The site on the Megamonas prolyl-tRNA deacylase ProX posed a mixed chemical problem. Much of it lay in loops, where aromatic and aliphatic side chains sat among exposed backbone groups and charges of both signs, so a binder had to cover nonpolar surface without stranding polar groups. All structures and binding effects described here were computed, and none was measured.

Target sequence: MNKAEILQYLTDKHINFIKYEHAPIFSVEEGDKSDLPNHDKVIRNLFLCDAKKKNYYLVSLFVHKQINLKELSAKIPSKRLSFAKQDAMEQMLEVKPGSVTPLAILNNKDKNILMIFDSELQNQTIGMHPMENTATVFMKFEDLYNLLLPHGNEIRILDL

Starting minibinder, 93 residues: SRREARRQKFLAEVRIAFAGNYELQEEEAGHPKLAGEIQRLVLIGFAGASEDPAEVRAARARLRELAKDPEVRRMIRVFRRVLRRTRREFRAR

Predicted starting complex, target first:
Amino acid sequence: MNKAEILQYLTDKHINFIKYEHAPIFSVEEGDKSDLPNHDKVIRNLFLCDAKKKNYYLVSLFVHKQINLKELSAKIPSKRLSFAKQDAMEQMLEVKPGSVTPLAILNNKDKNILMIFDSELQNQTIGMHPMENTATVFMKFEDLYNLLLPHGNEIRILDL
Amino acid sequence: SRREARRQKFLAEVRIAFAGNYELQEEEAGHPKLAGEIQRLVLIGFAGASEDPAEVRAARARLRELAKDPEVRRMIRVFRRVLRRTRREFRAR
Repeated sequence: MNKAEILQYLTDKHINFIKYEHAPIFSVEEGDKSDLPNHDKVIRNLFLCDAKKKNYYLVSLFVHKQINLKELSAKIPSKRLSFAKQDAMEQMLEVKPGSVTPLAILNNKDKNILMIFDSELQNQTIGMHPMENTATVFMKFEDLYNLLLPHGNEIRILDL
Repeated sequence: SRREARRQKFLAEVRIAFAGNYELQEEEAGHPKLAGEIQRLVLIGFAGASEDPAEVRAARARLRELAKDPEVRRMIRVFRRVLRRTRREFRAR
């Protein structure tokens, strides 16, 4: 599912969202300096695995929140975490670096990625990329959660 | 121009290489604003994101100021290593 397909899918599912088109955003600072409104409500998404590369995690939190992987591993819990390699990202999520999004879970055929959302996202309207970092869509967290749940990946909400 | 098009292609590849590097992903997870500032300064100071010599000098001076912190100096070195590798691979094609 690409950018055009996910945008149509959101429309077909009657998700209320607002879309902004923009130049590619590759960092928190680039987003802060862009014309994108409400960048403080955009999320970033960490695609992680454990040391044995047996378990994969997609962790979503607001772009300005600081976290370290040791603290995160204690909260899941998990063994020592590291960032998953680019080839795993492209195979499992079908997105490029800089474009990771929770919407990409719909491309995870094996359903073997644990989705983790920061509890601060609850009751918020949040921004995320629609498979490409040239656009940002804003929707209610609960609409995102309910959209993704039937896909079959385990989803957790944790206090990060 | 062809020179400008090649320069923009190189810069795009550098930004993708930064985004795909797991060491830099870890730095960004802990310090998203600082990592973003350093990325911008490295692009300006060393990757050709600006052709204005005054902007290049200012970016390099800012990086030297930031490098007074040993942890920040380490992060700057990772960005520059990724840039150097990307440039080498780009020129080999």

Each variant carried substitutions in the binder and was compared with the current lead, initially the starting design.

## Variant 1: E28L

E28L replaced a helix 2 glutamate whose backbone hydrogen-bonded to target R44. The variant underperformed in silico and was dropped. It could not be placed reliably on the target, and since leucine retains the same backbone groups, that bond alone did not explain the result.

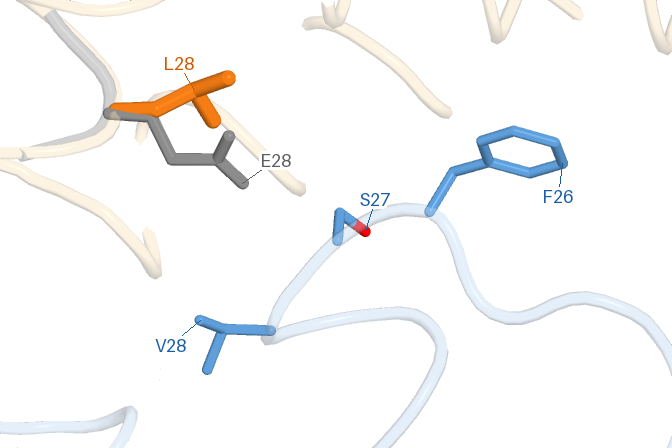
E28L near target F26, S27 and V28, with the old side chain in gray, the new one in orange and target residues in blue. These views use one predicted model apiece and draw its polar contacts as dashes; some don't hold up in repeat predictions, and the text doesn't count them.

## Variant 2: E26P

E26P altered a helix 2 residue that rested against target L69 and F83. It was predicted to be severely damaging and was discarded. No dependable complex emerged, probably because proline lacks the amide hydrogen needed to continue a helix.

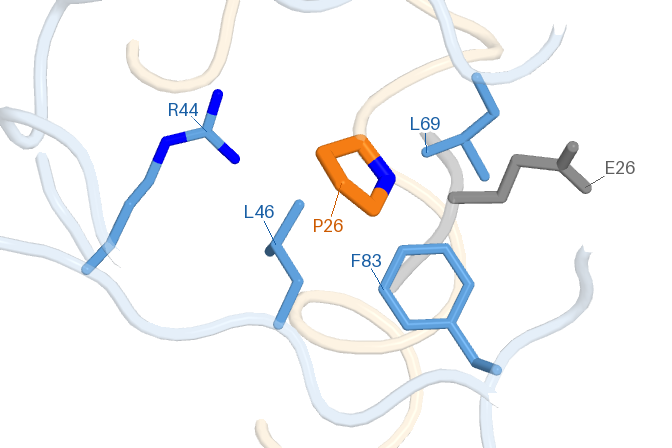
E26P with target R44, L46, L69 and F83.

## Variant 3: R40D

R40D reversed a charge in helix 3, where arginine formed a salt bridge with target E29 and lay against the like-charged target K33. Predicted binding was weaker, so arginine stayed. The binding geometry was uncertain, but aspartate plausibly turned attraction to target E29 into repulsion.

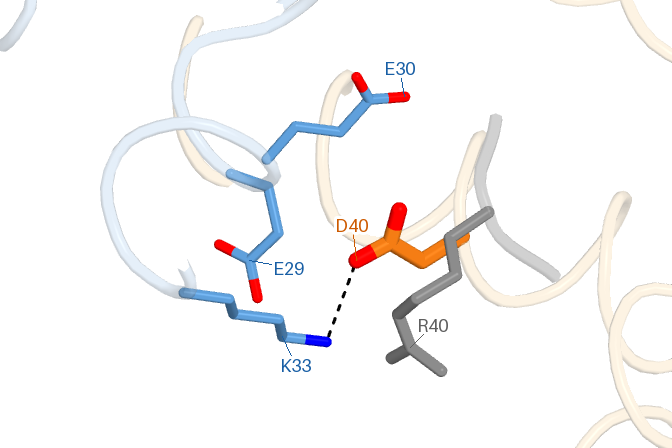
R40D with target E29, E30 and K33.

## Variant 4: G30Y

G30Y added a ring in helix 2, where glycine only grazed target Q66 and I67. The substitution was computed to be unfavorable and was not kept. No clear binding mode was found; the rigid ring may have been hard to accommodate beside this loop.

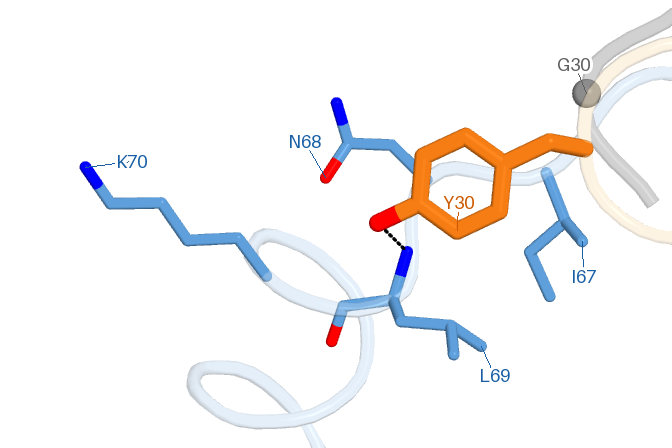
G30Y beside target I67, N68, L69 and K70.

## Variant 5: E37S

E37S shortened a helix 3 residue whose backbone hydrogen-bonded to target E29. It was predicted to be tolerated, without benefit, and the current lead stood. Serine kept that bond and added another to target E29, perhaps offset by lost contact between binder Y22 and target K85.

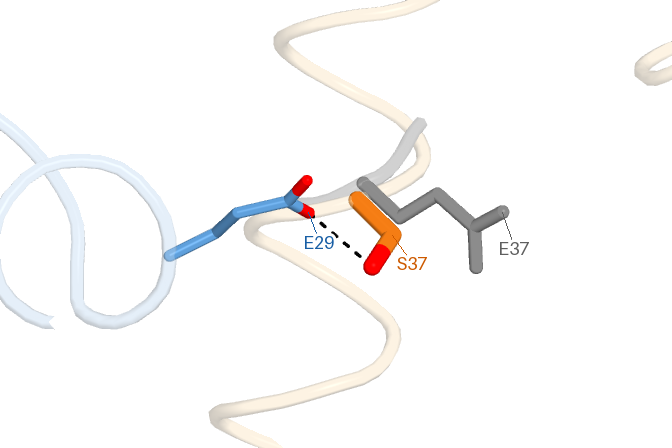
E37S beside target E29.

## Variant 6: G20I/E28I

G20I/E28I replaced a helix 1 glycine that brushed target P97 and the glutamate whose backbone bonded to target R44. The pair underperformed in silico and was set aside. Its placement was unresolved, and neither substitution could be blamed alone, although the result echoed the earlier nonpolar replacement of E28.

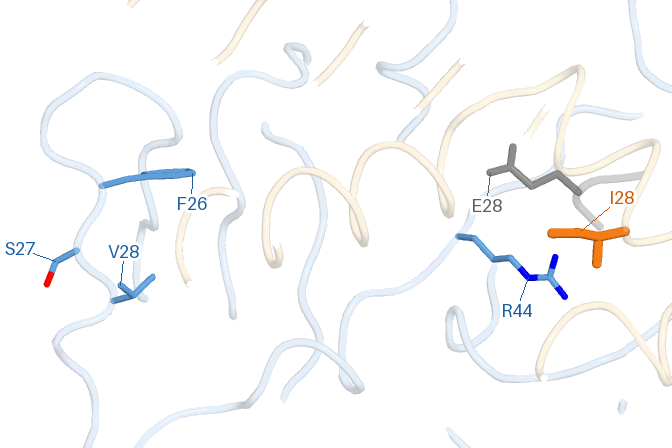
E28I with target F26, S27, V28 and R44.

## Variant 7: A12M/I16E

A12M/I16E changed helix 1, where A12 had no persistent target contact and I16 leaned on target F26. This variant was predicted to bind more tightly and became the current lead. M12 reached target P24 and F26, while E16 maintained contact with the same ring. Added nonpolar coverage by methionine was a plausible cause, but the substitutions were not tested separately.

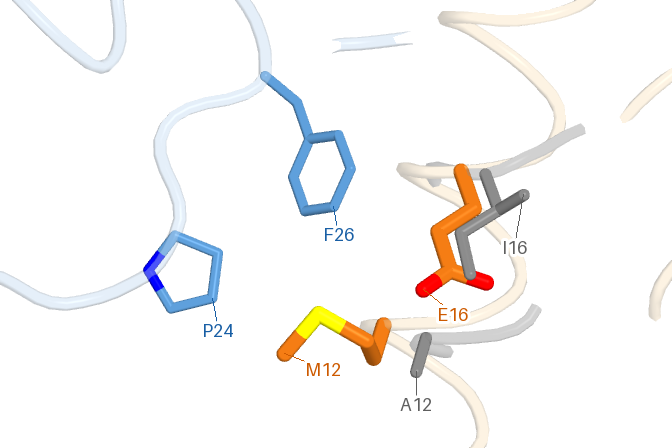
A12M/I16E with target P24 and F26.

## Variant 8: Q39K

Q39K replaced a helix 3 glutamine that hydrogen-bonded to target E30. The change was computed to be unfavorable, and glutamine remained. Rather than pairing with that carboxylate, lysine bonded to the backbone of target F26 and touched target S27, while binder P32 lost contact with target Q66. The new contacts apparently did not repay those surrendered.

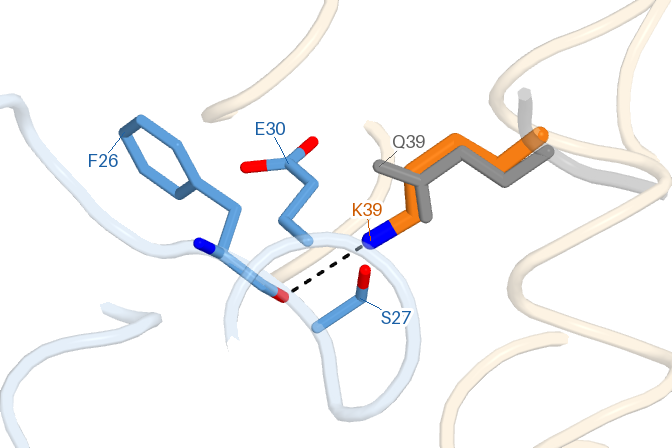
Q39K with target F26, S27 and E30.

## Variant 9: R15L/E26D

R15L/E26D altered two helices. In helix 1, R15 had bonded to the backbone of target P24, lain against target F26 and formed a salt bridge with target E30; binder E26 had touched target L69 and F83. The variant was predicted to bind far more weakly and was rejected. No reliable complex was obtained. Leucine could not supply arginine's polar bonds, and aspartate had less reach than glutamate, so either might have contributed.

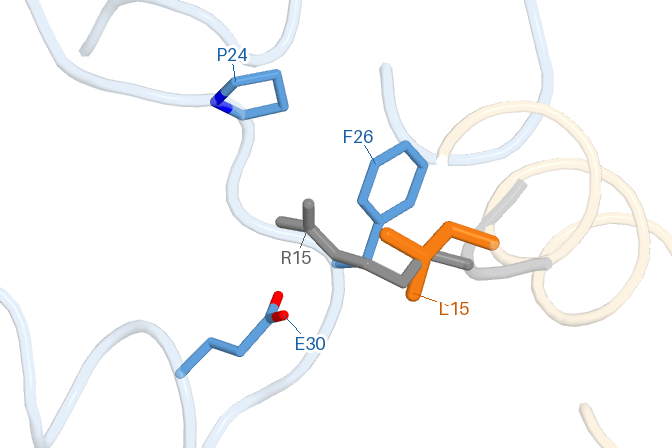
R15L with target P24, F26 and E30.

## Variant 10: A29D

A29D introduced charge into helix 2, where the alanine backbone hydrogen-bonded to target R44 and to the backbone of target I67. It underperformed badly in silico and was abandoned. The model gave no trustworthy arrangement, but so close an approach probably left little room or water for a larger, charged group.

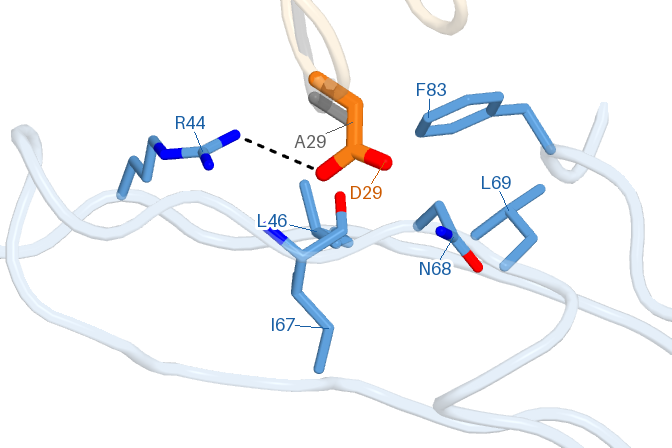
A29D among target R44, L46, I67, N68, L69 and F83.

## Variant 11: G30R

G30R replaced a glycine that, in the current lead, shared a backbone hydrogen bond with target I67. The substitution was predicted to be advantageous and was carried forward. Arginine preserved the bond and settled against target N68, and binder P32 gained contact with target H64. A flexible, polar chain may have suited this loop better than tyrosine's ring.

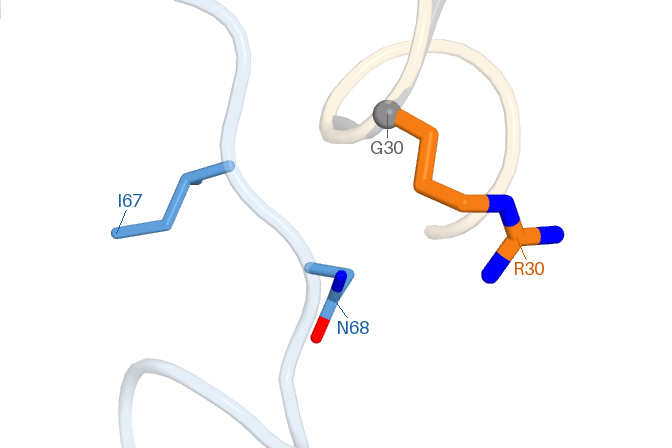
G30R beside target I67 and N68.

## Variant 12: A29K

A29K placed a positive charge at the alanine whose backbone bonded to target R44 and I67. It was computed to be strongly unfavorable, so alanine was retained. The complex was again poorly defined. With both charges disfavored, crowding or charge burial seemed likelier than repulsion alone.

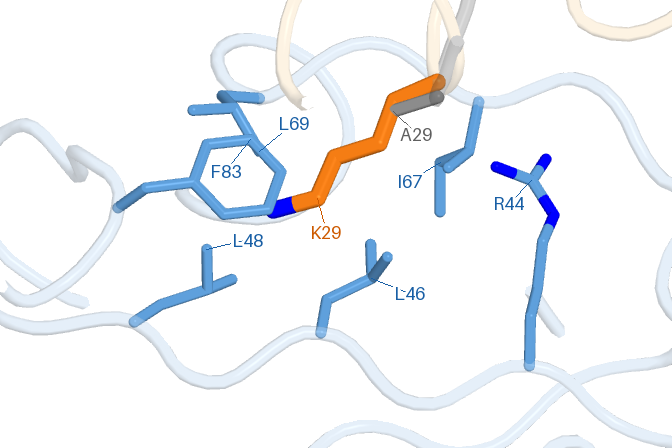
A29K, superimposed on the earlier design's pose, with target R44, L46, L48, I67, L69 and F83.

## Variant 13: R15Y/R40Q

R15Y/R40Q removed two arginines, the first contacting target P24, F26 and E30 and the second target E29 and K33. Predicted binding was much weaker, and both arginines stayed. No convincing placement resulted. Loss of the salt bridges to the target's acidic helix was a likely cause, although each substitution's share was unknown.

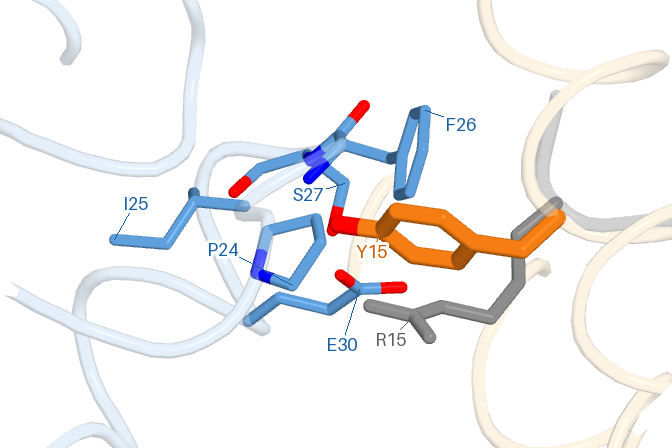
R15Y, superimposed on the earlier design's pose, with target P24, I25, F26, S27 and E30.

## Variant 14: E26M

E26M put a nonpolar side chain where glutamate now touched target L69. The variant underperformed in silico and was not adopted. Methionine contacted both target L69 and F83, but binder R30 lost its backbone bond to target I67 and its contact with target N68. Extra local packing may have displaced the end of helix 2.

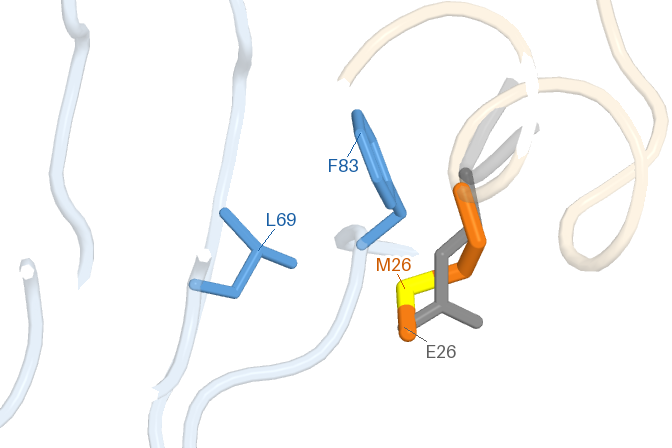
E26M with target L69 and F83.

## Variant 15: E27Y

E27Y changed a helix 2 residue with no lasting target contact. It outperformed the current lead in silico and replaced it. Tyrosine made no stable contact either, and hydrogen bonds were lost from binder E28 to the backbone of target V28 and from the binder A29 backbone to target R44. The contacts did not explain the gain.

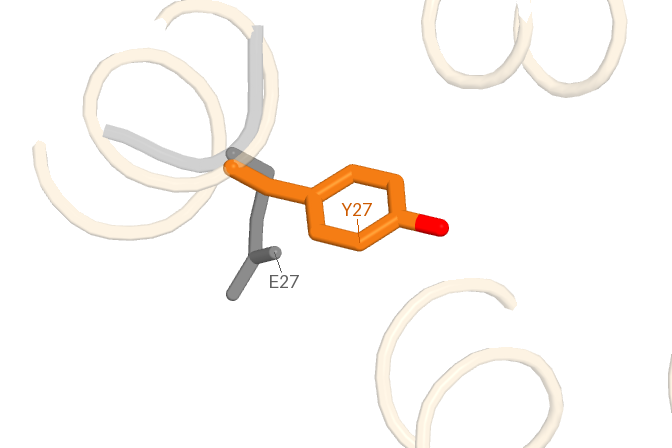
E27Y, with no target residue near enough to be drawn.

## Variant 16: R15W

R15W exchanged the arginine engaging target P24, F26 and E30 for a large aromatic residue. It was predicted to be damaging and was dropped. Tryptophan bonded to the backbone of target F26 and lay against target F26, P97 and G98. Elsewhere, binder A29, K33 and E37 gained contacts while binder E16, E28 and P32 lost some. This rearrangement apparently could not replace arginine's salt bridge and its bond to target P24.

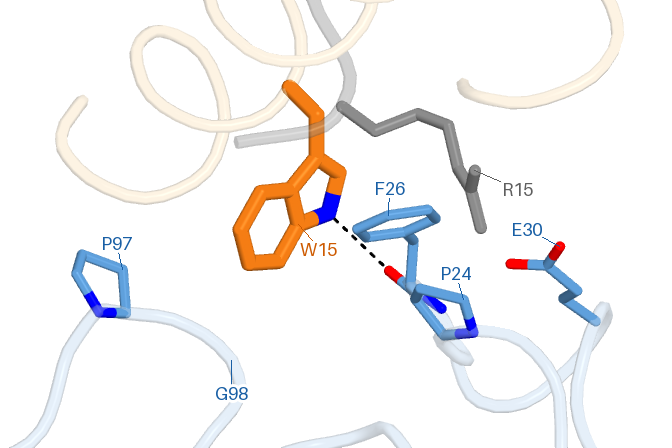
R15W with target P24, F26, E30, P97 and G98.

## Variant 17: Y22E

Y22E introduced an acid in helix 2, where tyrosine rested on target K85. The substitution was computed to be favorable and was kept. Glutamate formed a salt bridge with target K85 and touched target F83. The charge pairing probably outweighed the accompanying loss of the bond between the binder E37 backbone and target E29.

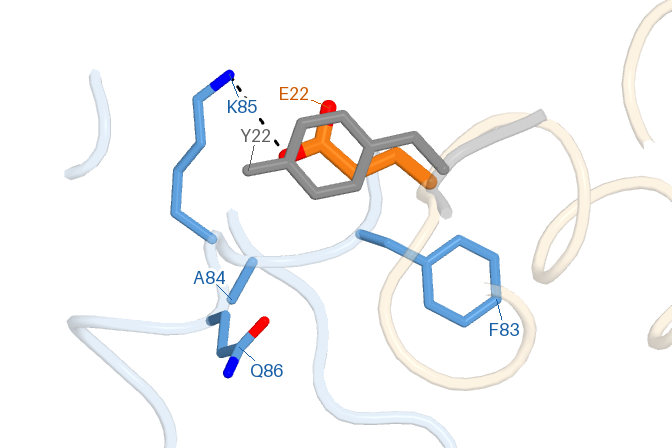
Y22E with target F83, A84, K85 and Q86.

## The resulting design

The best design, A12M/I16E/Y22E/E27Y/G30R, far outperformed the start in silico and had a confidently predicted interface.

Final sequence: SRREARRQKFLMEVREAFAGNEELQEYEARHPKLAGEIQRLVLIGFAGASEDPAEVRAARARLRELAKDPEVRRMIRVFRRVLRRTRREFRAR

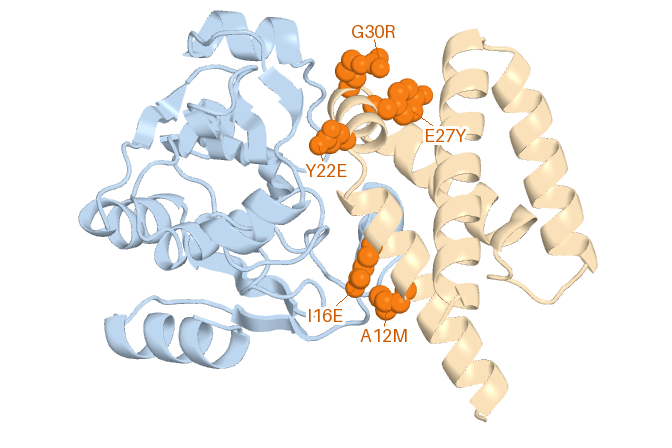
The whole final complex, with the target in pale blue, the binder in pale orange and side chains that differ from the start as orange spheres.

The predictions favored a binder that covered target P24, F26 and P97 with helix 1, using M12, R15, E16 and A19. They also favored complementing the target's charges: binder R15 and Q39 at target E30, binder R40 at target E29, and an acid at position 22 facing target K85. In helix 2, Q25 and E26 covered target F83, while the backbone of positions 28 to 30 bonded to target R44 and I67, with binder P32 packed alongside. This stretch fared best with glutamate at 28, a small alanine at 29 and a flexible arginine at 30; tyrosine at 27 helped for unexplained reasons.

The predictions argued against proline at 26, larger charged residues at 29, nonpolar residues at 28, tyrosine at 30, lysine at 39 and removal of the arginines at 15 and 40. They also disfavored extra nonpolar contact from methionine at 26 or tryptophan at 15, where it came at the expense of existing polar bonds.